Designing an antibody against a Paenibacillus MrpR domain protein

The target is an MrpR N-terminal core-binding domain-containing protein from Paenibacillus, possibly just one domain of it. The site combines helix and loop residues from the middle of the sequence with its C-terminal end.

Target sequence: MYNVNRKLQFLEDVDDEARPTFERVFDKAKEMESEFGKDLADCSLDELIAVFHHVAPEFTRTAIRNKESIEKYIDWCTEQGYRNEPNPLRECDEEWCYQFVTST

Starting antibody Fv: VH: EVQLLESGGDLIQPGGSLRLSCAASGVIVSKNAMSWVRQAPGKGLEWVSIILRSGSTEYADSVKGRFTISRDNSKNTLYLQMHSLRAEDTAVYYCARVGSQHTRGVWGKGTTVTVSS VL: DIVMTQSPSFLSASVGDRVTITCRASQGIFEDLAWYQQKPGKAPKLLIQAASSLQSGVPSRFSGSGSGTEFTLTISSLQPEDFATYYCQQLFDTAPTFGQGTKVEIK

Co-folded model of the target and the binder:
């Protein structure tokens, strides 16, 4: 997992009810961070697409929640000054997330 | 061929405990979202509980705190541990692999639980 | 939890009739909906998944449509073996709830 302390700081800033969702997504995505050699916040849209396929959500609501979670982390990183580029997930809507729901 | 075979249904008194089993073949329990669904006599289908591939669980409000879904991956078996049973828990209990856009749902034959004083 | 409401609860029909059953979700569920047929003493049988995908071995007189909050199951020409209870189920989230059922009876 890349930038563990940064992610821990982010997790302290989110609502207690939402925190387990972010923790799960970060844990499931960490193998892809290792593969790409970078934090999720530095991934391109194509790399984030690969992350969402790797996380392999079973339900559409989960796929949407995964995208929203990473989108919020990227926005938070921008607010903290860790990055300056536009959020690559900004134009991706809920219907776009449907593609990541996987079979076993 | 995918098969789900429930067992452990019985006649039991209110307040009692019972464990249901679902033996799976042709599907790997740990690699699927698995659920329990029940049907009271003359009533509709009611979702009871789900266990996800990750091991995360969810329960219907009517059974929270009394029922526990679990699995034994070495036996490829799903379980429902039931405590503090009530008359309204009387039903046929089905084991199911939960379907999605990309995964065909599969159901067992059911096992009957009767809670009667 | 997402509430699934079927209508009608009961339907009386003759062989050869066109039958339509509706299912309404309390919030958008995209196309994450399944239809089941159940005969007395039997487990439910999956007919349609993903709102409109007919399952292998299910007669082509069955069809499903809809997205979002409103869905229909249609039987184009009712056969004697189609007298049963039909259920919808949402598969959008981790609490995959059912409609209350529609019993189709012979007229």
């Amino acid at each position: 997992m890349y930038n563990v302390n940064r992610k821990l700081q982010f997790l302290e800033d989110v609502d207690d009810e939402a925190r387990p969702t972010f923790e799960r997504v970060f844990d499931k995505a960490k193998e892809m961070e290792s593969e790409f050699g970078k934090d999720l916040a530095d991934c391109s849209l194509d790399e984030l697409i690969a992350v969402f396929h790797h996380v392999a959500p079973e339900f559409t609501r989960t796929a949407i929640r995964n995208k929203e979670s990473i989108e919020k982390y990227i926005d938070w990183c921008t607010e903290q000054g860790y990055r300056n580029e536009p959020n690559p997930l900004r134009e991706c809507d809920e219907e776009w997330c449907y593609q990541f729901v996987t079979s076993t | 061929e995918v098969q789900l075979l429930e067992s452990g249904g019985d006649l039991i008194q209110p307040g009692g405990s019972l464990r249901l089993s679902c033996a799976a073949s042709g599907v790997i329990v740990s690699k699927n979202a698995m659920s329990w669904v029940r049907q009271a006599p003359g009533k509709g289908l009611e979702w009871v509980s789900i266990i996800l591939r990750s091991g995360s669980t969810e329960y219907a409000d009517s059974v929270k705190g009394r029922f526990t879904i679990s699995r034994d991956n070495s036996k490829n078996t799903l379980y429902l541990q039931m405590h503090s049973l009530r008359a309204e828990d009387t039903a046929v209990y089905y084991c199911a692999r939960v379907g999605s856009q990309h995964t065909r749902g599969v159901w067992g034959k059911g096992t009957t639980v009767t809670v009667s004083s | 939890d997402i509430v699934m409401t079927q209508s009608p609860s009961f339907l009386s029909a003759s062989v050869g009739d066109r039958v339509t059953i509706t299912c309404r979700a309390s919030q958008g569920i995209f196309e994450d909906l399944a239809w089941y047929q159940q005969k007395p003493g039997k487990a439910p049988k999956l007919l349609i998944q993903a709102a409109s995908s007919l399952q292998s071995g299910v007669p082509s007189r069955f069809s499903g449509s809809g997205s979002g909050t409103e869905f229909t199951l249609t039987i184009s020409s009712l056969q004697p073996e189609d007298f049963a209870t039909y259920y919808c189920q949402q598969l959008f989230d981790t609490a995959p709830t059912f409609g209350q059922g529609t019993k189709v009876e012979i007229k």

The prefixes H: and L: mark the antibody's heavy and light chains, and unprefixed residues belong to the target. Numbering runs sequentially along each chain. All structures and outcomes here are computed predictions about the interface, not measurements.

At the start, H:Ala33, H:Ile50, H:Leu52, H:Val98 and L:Thr94 surround the target's Phe59. Salt bridges join H:Arg53 to Glu58 and L:Asp93 to Arg61. Each candidate is built on, and compared with, the current lead, initially this starting design.

The first candidate combines H:Lys31 to Trp with L:Asp32 to Val. The lysine only grazes Thr104, while the aspartate, in CDR-L1, hydrogen-bonds to Thr60 and Tyr98. The pair is expected to hurt badly. No reliable binding arrangement emerges, so lost hydrogen bonds are only a possible cause.

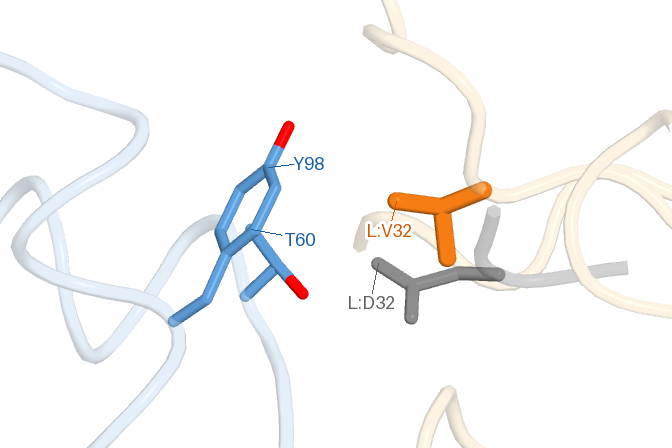
L:Asp32 to Val near Thr60 and Tyr98, with the old side chain gray, the new one orange and target residues blue. Only one of the repeated predictions is pictured each time, with dashes for its possible hydrogen bonds; the text counts only contacts that most of the models share.

Next come H:Asn32 to Tyr and L:Thr94 to Ser. The asparagine hydrogen-bonds to Thr104, and the threonine rests against Phe59. Little change is expected, and the starting design stays. Tyrosine touches Thr104 without the bond, serine still meets Phe59, and a new bond from H:Arg53 to Thr102 may offset the loss.

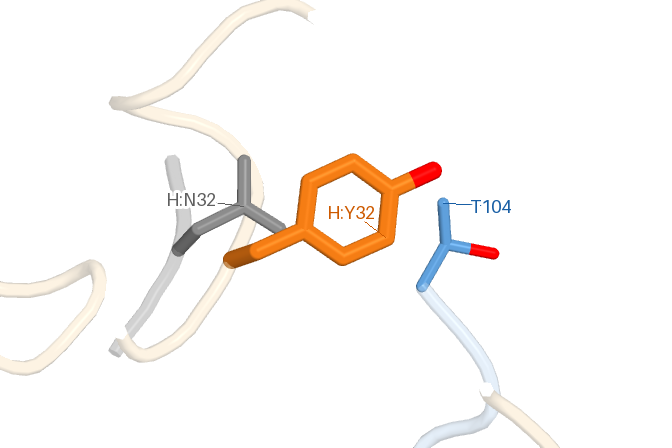
H:Asn32 to Tyr beside Thr104.

The third candidate carries H:Leu52 to Glu, L:Glu31 to Arg and L:Thr94 to Pro. The leucine and threonine flank Phe59, while L:Glu31 hardly reaches Tyr98. This set is expected to help and becomes the current lead. L:Arg31 forms a salt bridge with Glu95, and the other two residues keep contact with Phe59. Reversing a charge near an acidic helix plausibly outweighs placing H:Glu52 near the equally negative Glu58, though no mutation is tested alone.

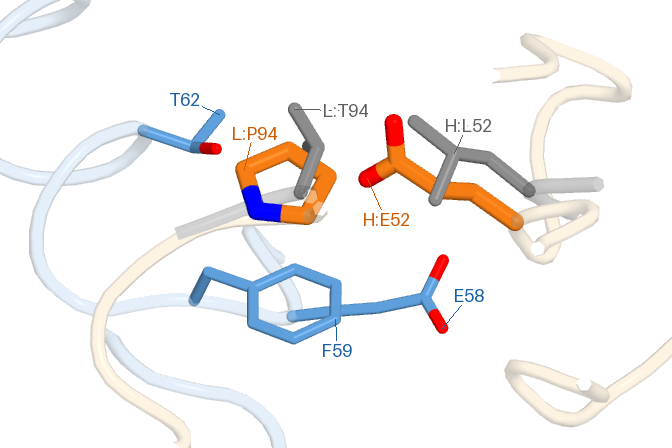
H:Leu52 to Glu and L:Thr94 to Pro with Glu58, Phe59 and Thr62.

H:Thr103 to Val is then paired with L:Asp32 to Phe. The threonine, in CDR-H3, skims the target's tail from Thr102 to Thr104, and the aspartate bonds to Thr60 and Tyr98. These mutations are expected to hurt greatly and are dropped. Valine finds no stable contact. Phenylalanine lies against Thr60 and Tyr98 but cannot hydrogen-bond, and L:Phe92 loses its backbone bond to Thr60, suggesting that the ring disturbs a close polar fit.

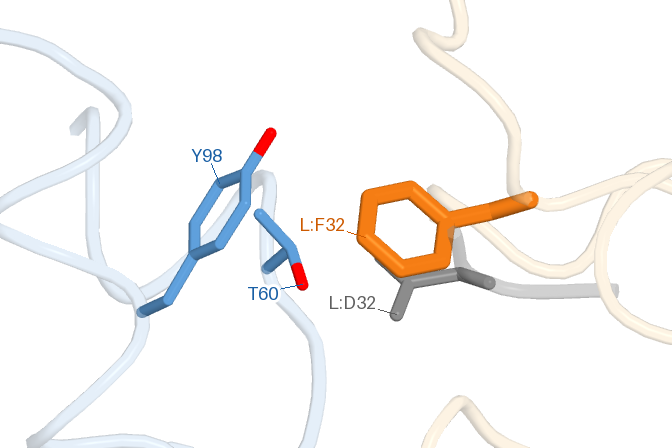
L:Asp32 to Phe with Thr60 and Tyr98.

In CDR-L3, the fifth candidate makes L:Phe92 to Asn and L:Asp93 to Glu. The phenylalanine covers Thr60, Arg61 and Ile64 and bonds backbone to backbone with the first two, while the aspartate pairs with Arg61. The change is expected to hurt, so the lead stands. Glutamate preserves the salt bridge, but asparagine engages only Arg61. Losing the ring's packing and the Thr60 bond is the likelier cost.

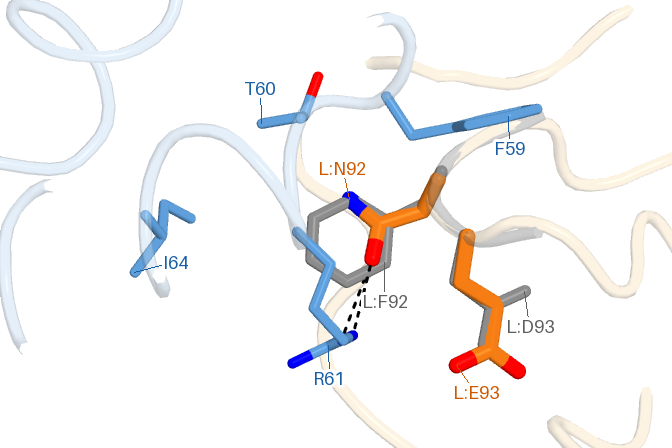
L:Phe92 to Asn and L:Asp93 to Glu with Phe59, Thr60, Arg61 and Ile64.

Another candidate joins H:Val98 to Thr, L:Asp32 to Leu and L:Phe92 to Leu. The valine touches Phe59, the aspartate bonds to Thr60 and Tyr98, and the phenylalanine spans Thr60, Arg61 and Ile64. Together they are expected to hurt severely, and none is kept. The complex cannot be modelled with confidence, as happened when an aliphatic residue replaced L:Asp32 in the first candidate, although the other mutations may contribute.

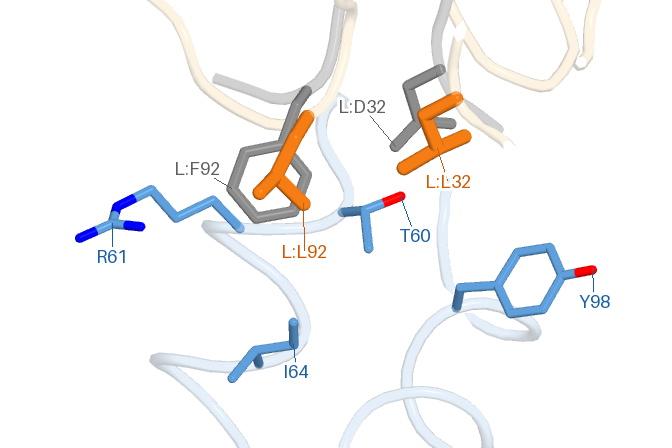
L:Phe92 to Leu and L:Asp32 to Leu with Thr60, Arg61, Ile64 and Tyr98.

Now consider H:Ala33 to Met with L:Asp93 to Tyr. The alanine sits against Phe59 and bonds through its backbone to Glu58, and the aspartate pairs with Arg61. This candidate is expected to hurt a great deal and is set aside. Tyrosine touches Arg61 without a salt bridge. Methionine meets Glu58 and Phe59, but the backbone bond disappears and H:Val98 leaves Phe59. Crowding and the lost charge pair could both matter.

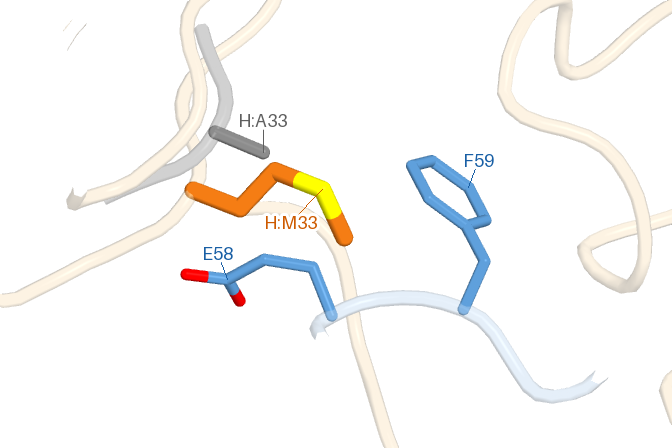
H:Ala33 to Met beside Glu58 and Phe59.

The eighth candidate alters CDR-H3 through H:Ser100 to Asn and H:Thr103 to Ile. Both old residues only brush the target's tail. The mutations are expected to help, and both enter the current lead. Asparagine hydrogen-bonds to the backbones of Glu58 and Thr102 and contacts Val101, while isoleucine settles against Ser103. H:Arg53 also gains a bond to the Thr104 backbone. The larger side chains appear to close a gap, outweighing the loss of the L:Arg31 salt bridge.

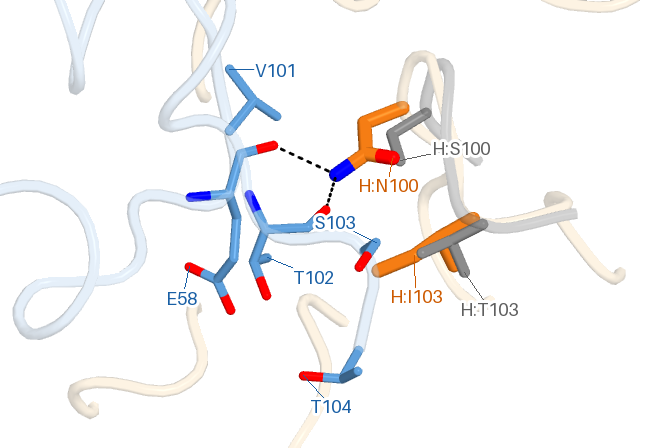
H:Thr103 to Ile and H:Ser100 to Asn with Glu58 and Val101 through Thr104.

The same loop next receives H:Gly99 to Arg and H:Ile103 to Met. Glycine has only marginal contact with Phe59, and isoleucine leans on Ser103. Expected to hurt, this pair is not retained. Arginine reaches Thr104, but methionine makes no lasting contact, H:Asn100 loses its Glu58 bond and H:His102 leaves Ser103. The loop probably shifts out of its earlier fit.

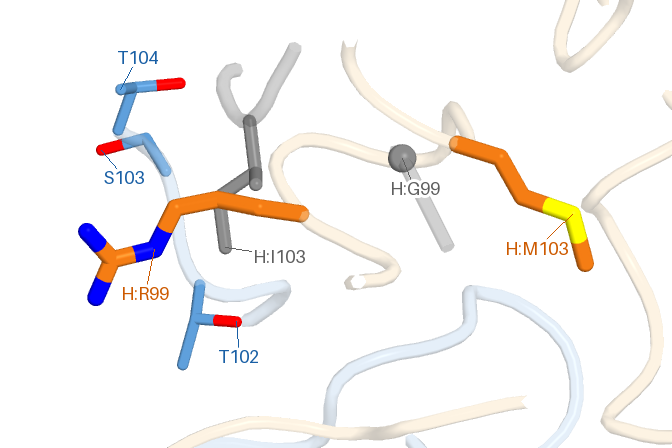
H:Gly99 to Arg and H:Ile103 to Met with Thr102, Ser103 and Thr104.

The tenth candidate has H:Glu52 to Leu, a reversion, and H:Val98 to Pro. Both old residues contact Phe59, with the glutamate also near Glu58. The expected effect is about neutral, leaving the lead unchanged. Leucine removes the like-charge pairing and touches both target residues, but proline lacks a consistent contact and L:Asp32 lets go of Tyr98. Gains and losses may cancel.

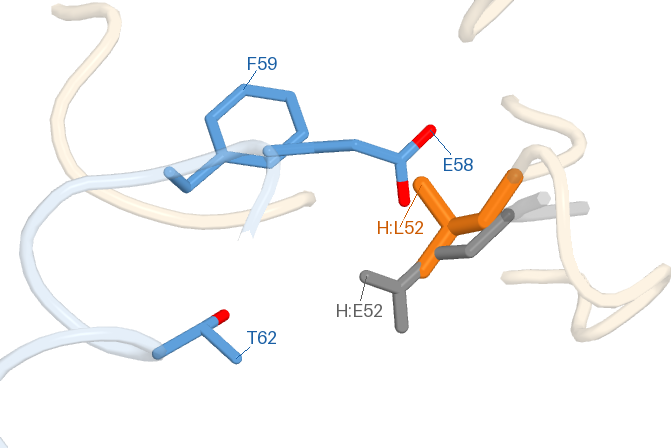
H:Glu52 to Leu with Glu58, Phe59 and Thr62.

H:Ile103 to Leu and L:Phe30 to Gly follow. The isoleucine contacts Ser103, and the phenylalanine lies across Thr60, Glu94, Glu95 and Tyr98. The combination is expected to hurt and is discarded. Leucine merely skims the tail and glycine scarcely meets Tyr98, so reduced packing at either position could be responsible.

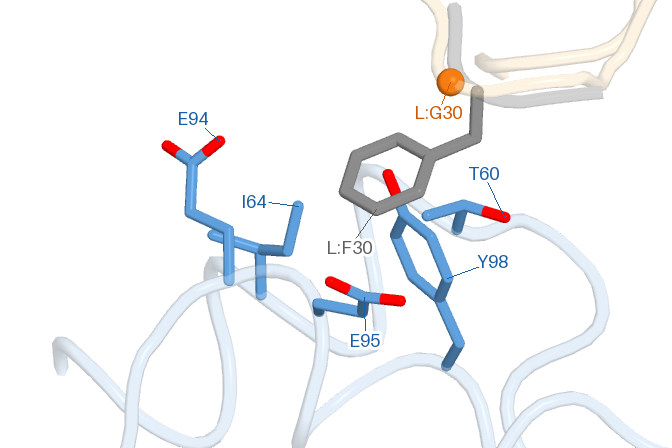
L:Phe30 to Gly with Thr60, Ile64, Glu94, Glu95 and Tyr98.

The twelfth candidate combines H:Glu52 to Leu, H:Gln101 to Leu and L:Pro94 to Ser. Glutamate and proline border Phe59, while glutamine bonds to the Tyr98 backbone and touches Tyr98 and Val101. It is expected neither to help nor to hurt, and the lead remains. H:Leu52 now meets Glu58, H:Leu101 keeps only the Tyr98 packing, and serine stays on Phe59. New H:Arg53 contacts with Ala56 and Thr102 may compensate for the lost bonds.

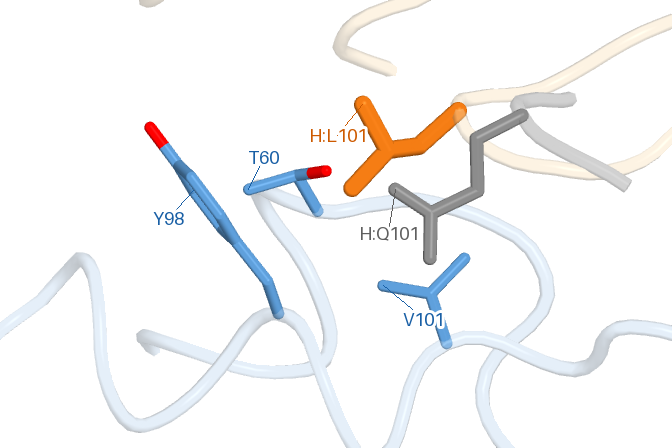
H:Gln101 to Leu with Thr60, Tyr98 and Val101.

In CDR-L1, L:Phe30 to Val comes with L:Asp32 to Asn. The ring contacts Thr60, Glu94, Glu95 and Tyr98, and the aspartate bonds to Thr60 and Tyr98. This pair is expected to help and joins the current lead. Valine still reaches Glu94 and Tyr98, asparagine keeps the Thr60 bond and rests on Tyr98, and L:Arg31 regains its salt bridge with Glu95. Asparagine, unlike the hydrophobic replacements, retains aspartate's size and polarity, and valine offers packing that glycine cannot. These features may explain the result, but their shares are unknown.

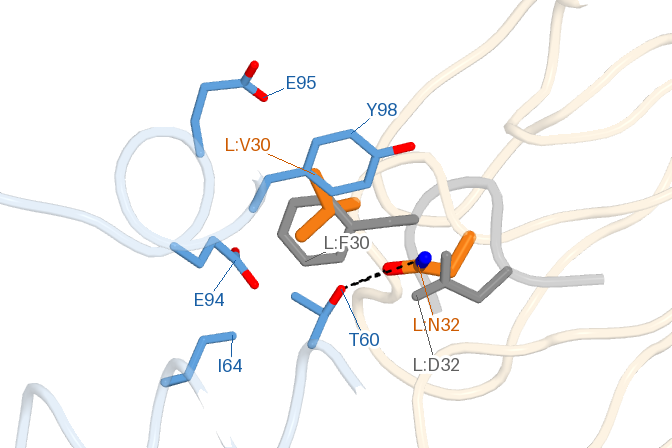
L:Phe30 to Val and L:Asp32 to Asn with Thr60, Ile64, Glu94, Glu95 and Tyr98.

The next candidate makes H:Gln101 to Tyr and H:Ile103 to His. In the current lead, glutamine bonds to Thr60 and the Tyr98 backbone, and isoleucine lies against Thr102 and Ser103. The mutations are expected to hurt substantially and are left out. Tyrosine only packs against Tyr98, histidine grazes the tail, and H:Asn100 loses its Glu58 bond. Since H:Leu101 was tolerated in an earlier combination, aromatic bulk or lost tail packing may matter beyond glutamine's bonds.

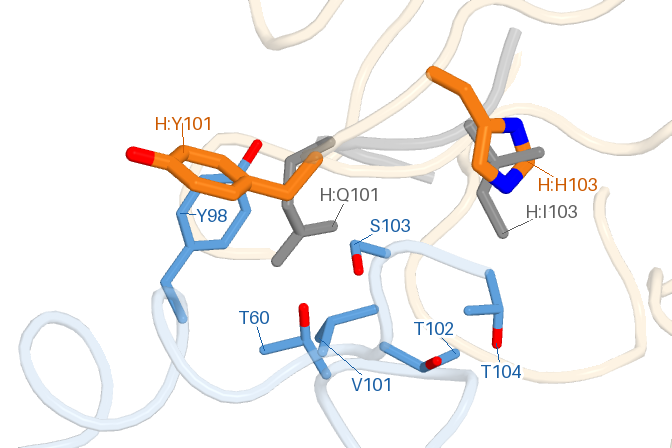
H:Gln101 to Tyr and H:Ile103 to His with Thr60, Tyr98 and Val101 through Thr104.

A further candidate carries H:Asn100 to Met, H:Gln101 to Tyr and H:His102 to Val. Asparagine links the Glu58 and Thr102 backbones, glutamine bonds to Thr60 and Tyr98, and histidine touches Val101 and Ser103. This set is expected to hurt heavily. Methionine contacts Tyr98 and Val101 without the backbone bonds, tyrosine bonds to Tyr98 and reaches Ser103, and valine hardly meets Thr104. Dismantling much of the loop's polar network is a plausible cause.

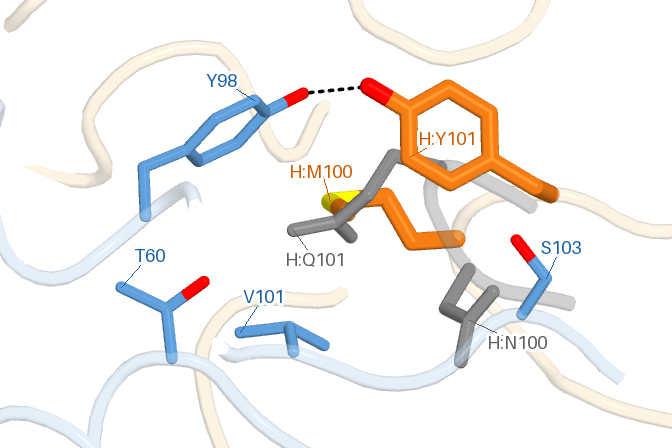
H:Gln101 to Tyr and H:Asn100 to Met with Thr60, Tyr98, Val101 and Ser103, the old binder overlaid on the new pose.

The best design is therefore the thirteenth candidate, predicted to be far better than the start. It carries H:Leu52 to Glu, H:Ser100 to Asn, H:Thr103 to Ile, L:Phe30 to Val, L:Glu31 to Arg, L:Asp32 to Asn and L:Thr94 to Pro.

Final design: VH: EVQLLESGGDLIQPGGSLRLSCAASGVIVSKNAMSWVRQAPGKGLEWVSIIERSGSTEYADSVKGRFTISRDNSKNTLYLQMHSLRAEDTAVYYCARVGNQHIRGVWGKGTTVTVSS VL: DIVMTQSPSFLSASVGDRVTITCRASQGIVRNLAWYQQKPGKAPKLLIQAASSLQSGVPSRFSGSGSGTEFTLTISSLQPEDFATYYCQQLFDPAPTFGQGTKVEIK

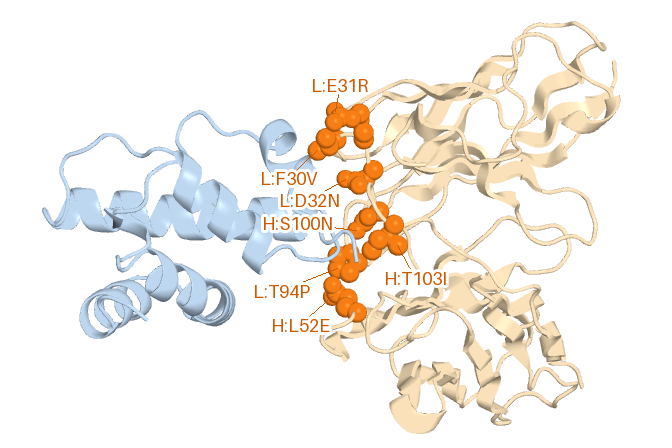
The final complex, with the target pale blue, the binder pale orange and side chains that differ from the start as orange spheres.

Because mutations come in groups, the preferences at each position are inferences. Around Phe59, the predictions favor close packing from a small H:Ala33, with H:Ile50 and H:Val98 alongside, while H:52 and L:94 tolerate some variety. They favor opposite charges facing Glu58, Arg61 and Glu95, supplied by H:Arg53, L:Asp93 and L:Arg31. Near Thr60 and Tyr98, they favor a compact hydrogen-bonding residue at L:32, an aromatic ring at L:92 and a modest hydrophobic side chain at L:30. Along the tail, they favor H:Asn100 bonding to the target's backbone, with H:His102 and H:Ile103 packed beside it. They disfavor designs with hydrophobic residues at L:32, glycine at L:30, no acid at L:93, added bulk at H:33 or H:99, tyrosine at H:101, or an H:103 side chain that loses its hold on Ser103.